Mutations in a nanobody designed against ADP-ribose pyrophosphatase

The target was ADP-ribose pyrophosphatase from Dehalococcoides, with the sequence: MVEKILSSHYIYCGNLVKLRKVTVELPSGKTAPRELVEHNPCVVVVALDTDGKLLMVKQYRLAAAQDMLELVAGSMDRGETPEESTRRELREEAGYKPNTLRRLGGFYSSPGFLTEYLYVLVATDLEYAPLTAEDTEDIEVFRYTPAEVKAMIANQQITDSKTLAGLMLYFSQTSG

The starting nanobody, numbered sequentially along its chain, was: EVQLVESGGGLVQAGGSLRLSCVASGITNPLPFMAWYRQPPGNERDWVATIFFLSIDYADSVKGRFTVSRDNAKNTLYLQMNSLEPEDTATYYCWDSINYIWGQGTLVTVSS

Folding the sequences together gives this model.
């Protein structure tokens, strides 16, 4: 059932997110308020080395007040395709350029209030070719076998939602 | 199957205006993430503008001169191009980022 937008205005416009207050008309004809957070699309990267190990990163996440183990991911820059963003993010965060990319799918992270859509790509044929970025200097890179990653999921060692979703899409297509 | 067809290109003098259309077919819901790109002769494809959800973002080179709009009843994305310059000469493409589908393109030539 479609909700018709009647009015909208920004409450906050930041570098990462923008908050809107929106008034909608429901299918019933009644009006309702919505709080909507705008966030650029993102990529989540399942990167595999020649041994079949997955590249993962660890970084501090203020919103969770802890270091988190994650797939390489990031917001798409203005004008980037998902493939361009994946190449840039993987080089910035893990130091590798993928020579082969394949789309796996995508998902909304929290569509009840957030516009964030994440593309999931598989990256293979990795070549060492780092890019320097200010916000990635404290990111540590790890390599894990699929079995190790599945065990970490089962043991609550991975709690980042985009990482869990990306890994679920990957494992659902590569296992019987 | 989703298809995108651009139209409205042509020859225009510098300072002129042109409106491009991109009609989407094979869809049941409006496409929330679309973009305009352009490819100048002999060069790589450049980003022009993106519409995602309620927001529109423009490349700095076209901001203030180009305006994106859409008509959901017609499944059509528009690019209004004003104050055209010879540097705007290119084949213009629309793109659906969810389905990774490009249109066939429409040529815009801006004469000096």
């Amino acid at each position: 059932m479609v909700e018709k937008i009647l009015s909208s205005h920004y409450i906050y416009c930041g570098n990462l997110v923008k908050l809107r207050k929106v008034t909608v008309e429901l299918p019933s004809g009644k009006t309702a308020p919505r709080e909507l957070v705008e966030h650029n699309p993102c990529v989540v990267v399942v990167a595999l080395d020649t041994d079949g190990k997955l590249l993962m990163v660890k970084q501090y996440r203020l919103a969770a007040a802890q270091d988190m183990l994650e797939l390489v991911a990031g917001s798409m820059d203005r004008g980037e395709t998902p493939e361009e963003s994946t190449r840039r993010e993987l080089r910035e965060e893990a130091g590798y350029k993928p020579n082969t990319l394949r789309r796996l799918g995508g998902f909304y992270s929290s569509p009840g209030f957030l516009t964030e859509y994440l593309y999931v790509l598989v990256a293979t044929d990795l070549e060492y070719a780092p890019l320097t970025a200010e916000d990635t200097e404290d990111i540590e890179v790890f390599r894990y076998t699929p079995a190790e990653v599945k065990a970490m999921i089962a043991n609550q060692q991975i709690t980042d939602s985009k990482t869990l979703a990306g890994l679920m899409l990957y494992f659902s297509q590569t296992s019987g | 199957e989703v298809q995108l067809v651009e139209s409205g290109g042509g020859l225009v003098q510098a300072g002129g205006s042109l409106r491009l259309s991109c009609v989407a077919s094979g869809i049941t819901n409006p496409l929330p993430f679309m973009a305009w790109y352009r490819q100048p002769p002999g060069n790589e494809r450049d980003w022009v503008a993106t519409i995602f959800f309620l927001s529109i973002d423009y490349a700095d080179s076209v901001k203030g001169r180009f305006t994106v709009s859409r008509d959901n009843a017609k499944n059509t994305l528009y690019l209004q191009m004003n104050s055209l310059e010879p540097e705007d000469t290119a084949t213009y493409y629309c793109w659906d980022s969810i389905n990774y589908i490009w249109g066939q393109g429409t040529l815009v030539t801006v004469s000096s």

All structures and binding effects described here were computed, and only experiments could confirm them.

The first step combined F52->L and D57->Y in the nanobody's CDR2, and the predicted affinity was higher. The model had been unable to place the starting design reliably. Now L52 rested against the target's loop residues N40 and P41, while Y57 hydrogen bonded to the target's K18 and lay against R78. Tyrosine suits such long, basic neighbours, offering both a flat ring and a polar hydroxyl, but the gain could not be assigned to either mutation alone. The double mutant became the reference, the design on which further mutations were made and against which they were judged.

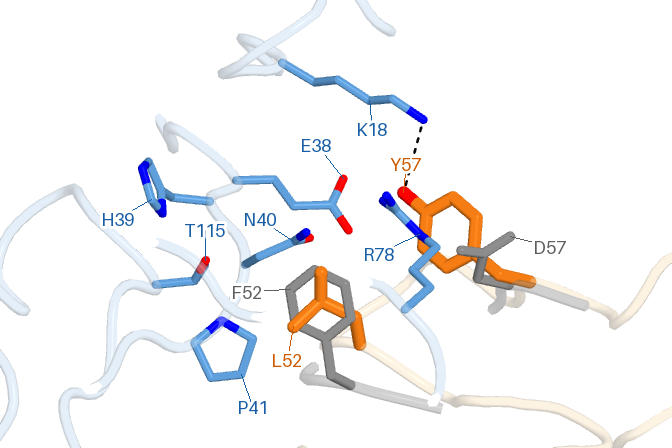
F52->L and D57->Y near target residues K18, N40, P41 and R78, with old side chains in gray, new ones in orange and the target in blue. In every panel, a dashed line is a polar contact in that particular model; the discussion ignores those that don't recur across predictions.

Next came F33->L in CDR1, which made the nanobody more likely to bind, by the model. The phenylalanine had packed against the target's T115 and Y117, whereas the leucine only grazed its Y119, and the nanobody's L52 lost contact with P41. These losses did not explain the improvement, although a smaller side chain may have let the surrounding surfaces settle together more easily. L33 was carried forward.

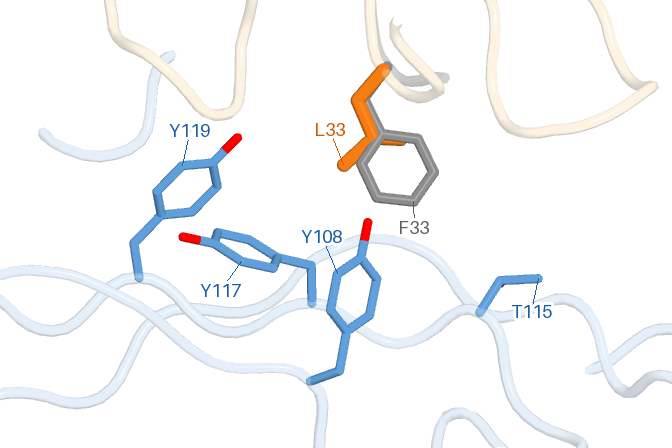
F33->L with target residues Y108, T115, Y117 and Y119.

With Y100->K in CDR3, predicted affinity was far lower. The tyrosine had lain against P82, R103 and Y119 of the target, and without it the model found no dependable binding arrangement. Lysine lacks a broad ring to cover the proline and tyrosine, and it would bring a positive charge close to R103. Either could have contributed. The reference kept Y100.

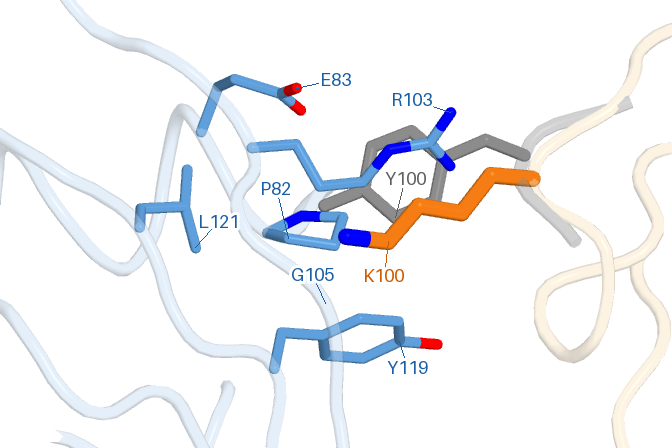
Y100->K, laid onto the earlier design's pose, with target residues P82, E83, R103 and Y119.

Also in CDR3, S97->M gave a much higher predicted affinity. The serine had hydrogen bonded to the target's Y119 through both its backbone and its side chain. Methionine preserved only the backbone bond, and the nanobody's W95 gained packing against the target's T81. The serine hydroxyl was thus dispensable, and a flexible nonpolar side chain may have seated the loop better, though the contact changes were modest for so large an effect. This design became the reference.

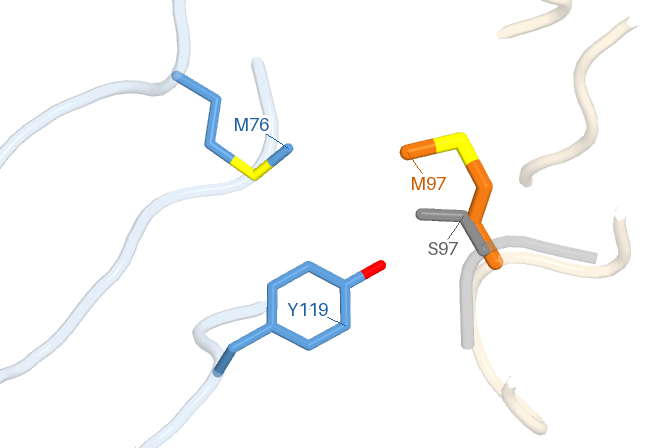
S97->M with target residues M76 and Y119.

The following step paired L54->I with S55->R in CDR2 and left the nanobody less likely to bind, by the model. Isoleucine packed against the target's I5 and R20, as leucine had. S55, however, had hydrogen bonded to Y10, R20 and E38 of the target, and arginine merely leaned on E38. The nanobody's F53 also lost contact with R20, and its Y57 lost the bond to K18. The missing polar contacts pointed to position 55, but the pair alone could not establish this. Neither mutation was kept.

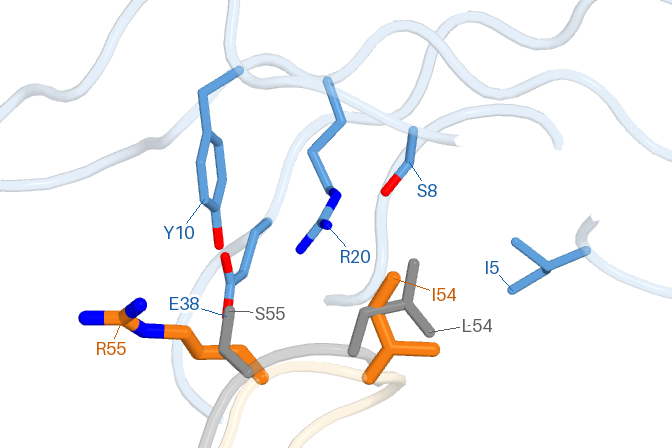
L54->I and S55->R with target residues I5, Y10, R20 and E38.

Made on its own, S55->R lowered the predicted affinity. The serine's hydrogen bonds disappeared, and the arginine lay against the target's K18, close to the positive charges of both K18 and R78. Again F53 parted from R20, and the bond from Y57 to K18 broke. A small hydroxyl seemed to fit this polar site in a way that a long cation could not, and S55 stayed.

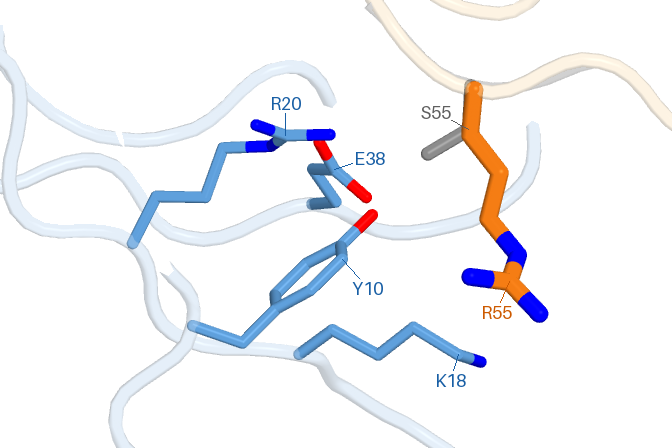
S55->R with target residues Y10, K18, R20 and E38.

Y57->E left predicted affinity about the same. In the current reference, the tyrosine hydrogen bonded to the target's K18 and E38 and packed against R78. Glutamate kept only the packing, but R78 gained a hydrogen bond to the backbone of the nanobody's Y58 and a salt bridge with its D60. One set of polar contacts apparently compensated for the other, and the reference retained Y57.

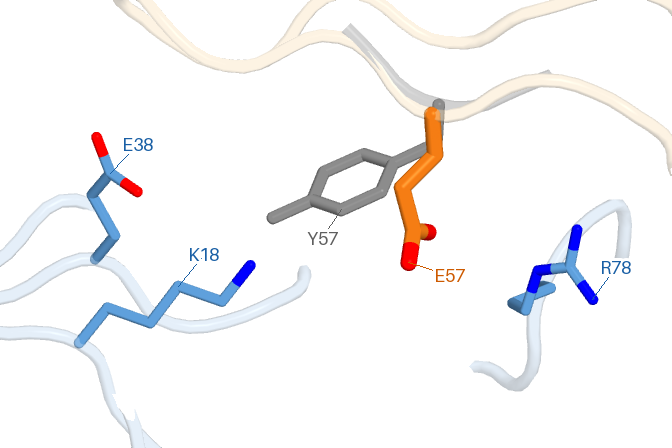
Y57->E with target residues K18, E38 and R78.

When L54->I was tested alone, the nanobody was about as likely to bind as the reference, by the model. Isoleucine still packed against the target's R20 but no longer against I5, and the neighbouring F53 lost its contact with R20. Branching closer to the backbone was therefore tolerated, which supported S55->R as the costly member of the earlier pair. L54 remained.

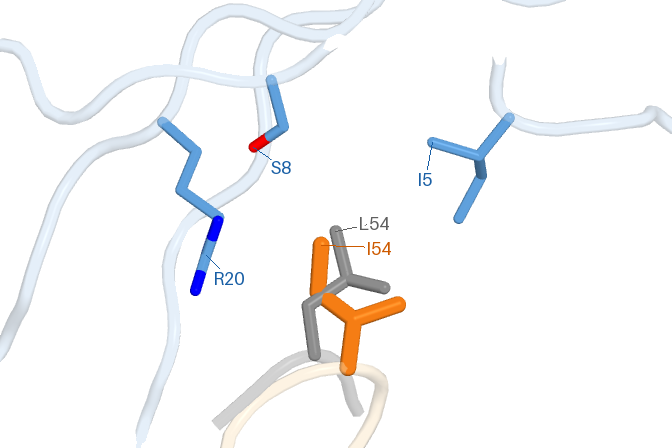
L54->I with target residues I5, S8 and R20.

Combining L54->I with A59->T in CDR2 made no appreciable difference to predicted affinity. I54 again kept the target's R20 and gave up I5, F53 drew away from R20, and Y57 added packing against the target's E38. Neither alanine nor threonine at position 59 made a lasting contact with the target. The pair was not adopted.

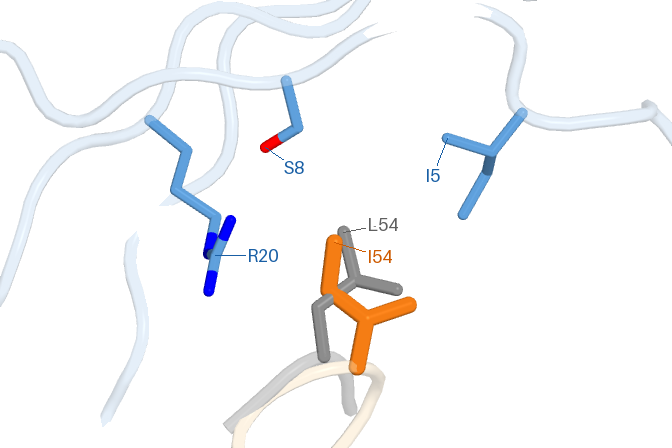
L54->I, from the step that included A59->T, with target residues I5, S8 and R20.

For A59->T by itself, the predicted affinity was essentially unchanged. The position stayed out of steady contact before and after, so the added hydroxyl and methyl groups presumably had nothing on the target to engage. The reference kept alanine.

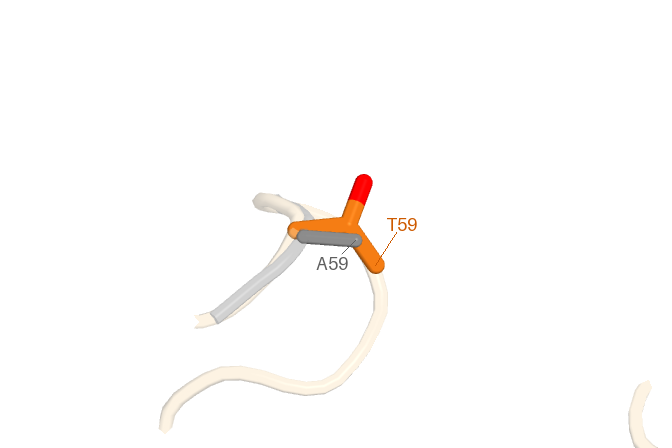
A59->T, with no target residue close enough to be drawn.

In CDR1, L33->Y made binding less likely, by the model. L33 by now packed against the target's P41. Tyrosine kept that contact, reached T115 and Y117, and hydrogen bonded to the backbone of T115, while L52 regained P41. In CDR2, however, F53 lost its packing and S55 its hydrogen bond with the target's R20. Both phenylalanine and tyrosine had now fared worse than leucine despite touching more of the target, suggesting that a ring here was too bulky for the best overall fit. L33 was retained.

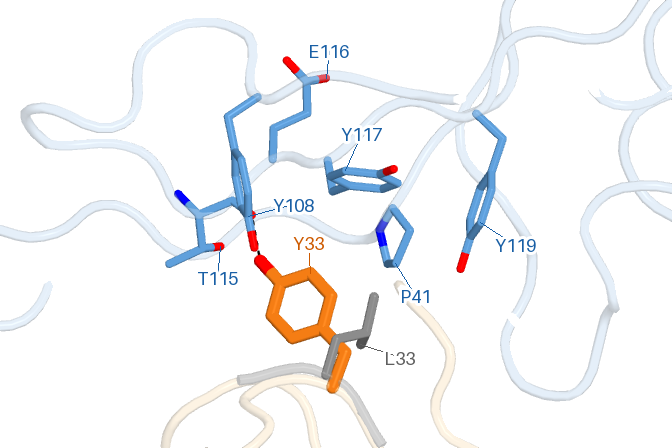
L33->Y with target residues P41, T115 and Y117.

Predicted affinity was lower after S55->I. Isoleucine packed against the target's E38 but could not replace the serine's hydrogen bonds to Y10, R20 and E38. As with arginine, F53 lost R20 and Y57 lost its bond to K18. Since an uncharged replacement also did harm, repulsion could not be the whole explanation at this position; added bulk and the missing hydroxyl were the likelier shared causes. Serine stayed in place.

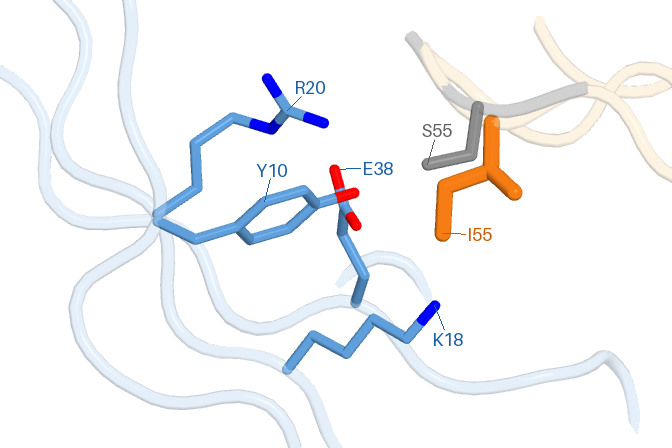
S55->I with target residues Y10, K18, R20 and E38.

The mutation L54->Y produced a nanobody about equally likely to bind, by the model. Tyrosine kept the leucine's contact with the target's I5 and exchanged R20 for L36. Next to it, F53 left I5, R20 and L36 and met the target's Y108, while Y57 gained packing on E38. The new ring appeared to take over part of the role of F53 with no net benefit, and the reference was left as it was.

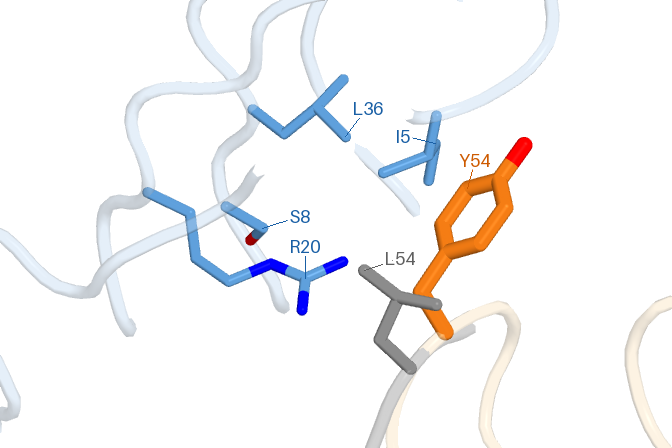
L54->Y with target residues I5, R20 and L36.

Together, S55->R and A59->T gave a lower predicted affinity. Arginine again gave up the serine's hydrogen bonds and sat against the target's K18, near the like charge of R78, with the same losses at F53 and Y57. T59 had no stable partner on the target. The result resembled that of S55->R alone, and both mutations were discarded.

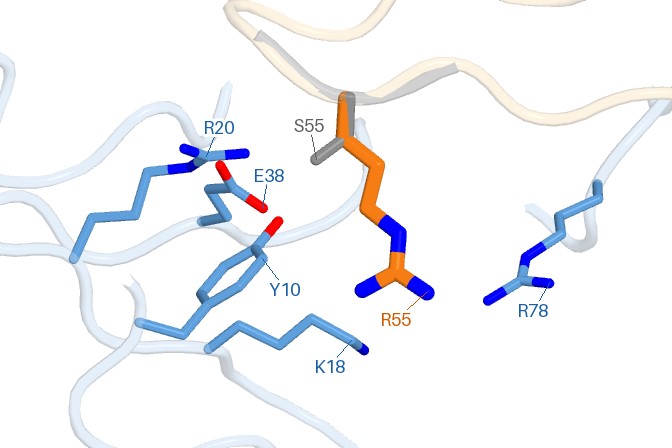
S55->R, from the step that included A59->T, with target residues Y10, K18, R20, E38 and R78.

A step joining F53->L and L54->M in CDR2 left the modelled likelihood of binding much as before. F53 had packed against the target's I5, R20, L36 and T115, whereas the smaller leucine only brushed I5, L36 and T115. Methionine held the contacts of L54 with I5 and R20 and extended to L36. Its reach may have offset the loss of the ring, as though the two positions shared the covering of one largely nonpolar patch. The pair was not carried forward.

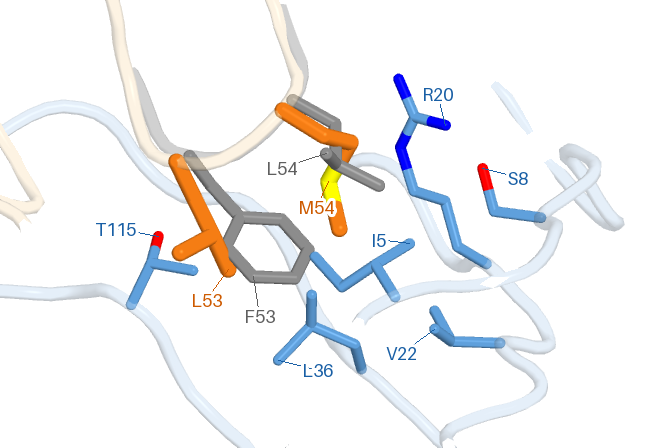
F53->L and L54->M with target residues I5, R20, L36 and T115.

With T28->V in CDR1, predicted affinity stayed about level. Threonine and valine are similar in shape, and each made only glancing contact with the target's V2. Exchanging a hydroxyl for a methyl group seemed to matter little at this edge of the interface, and T28 remained.

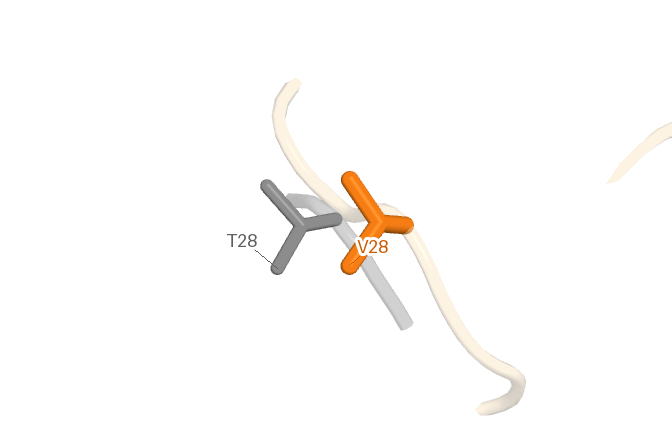
T28->V, with no target residue close enough to be drawn.

The adjacent mutation N29->R had no clear effect on predicted affinity. Asparagine had packed against the target's V2, which arginine scarcely touched, and the new charge found no partner on the target. That peripheral contact probably contributed little, and N29 was kept.

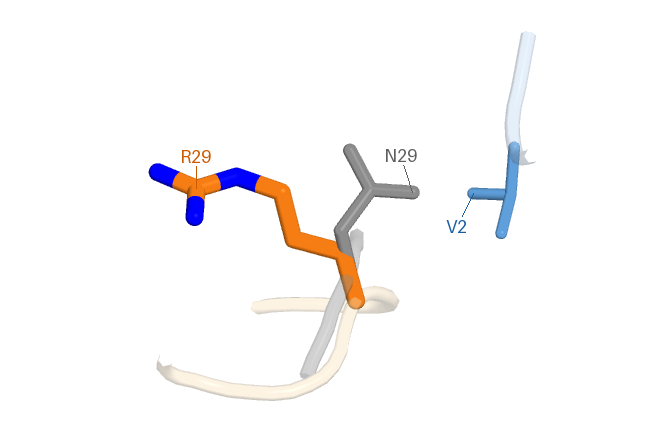
N29->R with target residue V2.

The best design overall was the reference established by S97->M, carrying F33->L, F52->L, D57->Y and S97->M. It was far more likely to bind than the starting nanobody, by the model, although its interface was predicted with only moderate confidence. Its sequence was: EVQLVESGGGLVQAGGSLRLSCVASGITNPLPLMAWYRQPPGNERDWVATILFLSIYYADSVKGRFTVSRDNAKNTLYLQMNSLEPEDTATYYCWDMINYIWGQGTLVTVSS

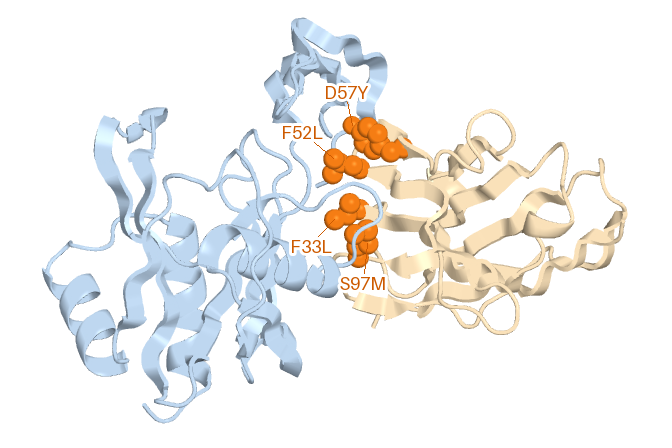
The final complex, with the target in pale blue, the nanobody in pale orange and side chains that differ from the start as orange spheres.

For this target, the predictions favored an interface carried by CDR2 and CDR3, with the framework's Y37 and W47 meeting the target's loop at R78 and G79. In CDR3 they favored tyrosine at position 100, covering the target's P82, R103 and Y119 and hydrogen bonding to E83, and methionine over serine at 97, with its backbone bonded to Y119. Alongside these, the nanobody's W95 lay on T81 and P82, and its I98 on Y117.

In CDR2 the predictions favored a small hydroxyl at position 55 for the target's Y10, R20 and E38. Positions 53 and 54 accepted several hydrophobic combinations over the strand residues I5, R20 and L36. Leucine at 52 and tyrosine at 57 helped as a pair, though glutamate served about equally at 57, beside the target's R78. Position 33 did best with leucine, which lay against the target's P41, while the mutations at 28, 29 and 59 mattered little. The changes to avoid, by the model, were a ring at 33, a large charged or nonpolar side chain at 55 and, above all, lysine in place of Y100.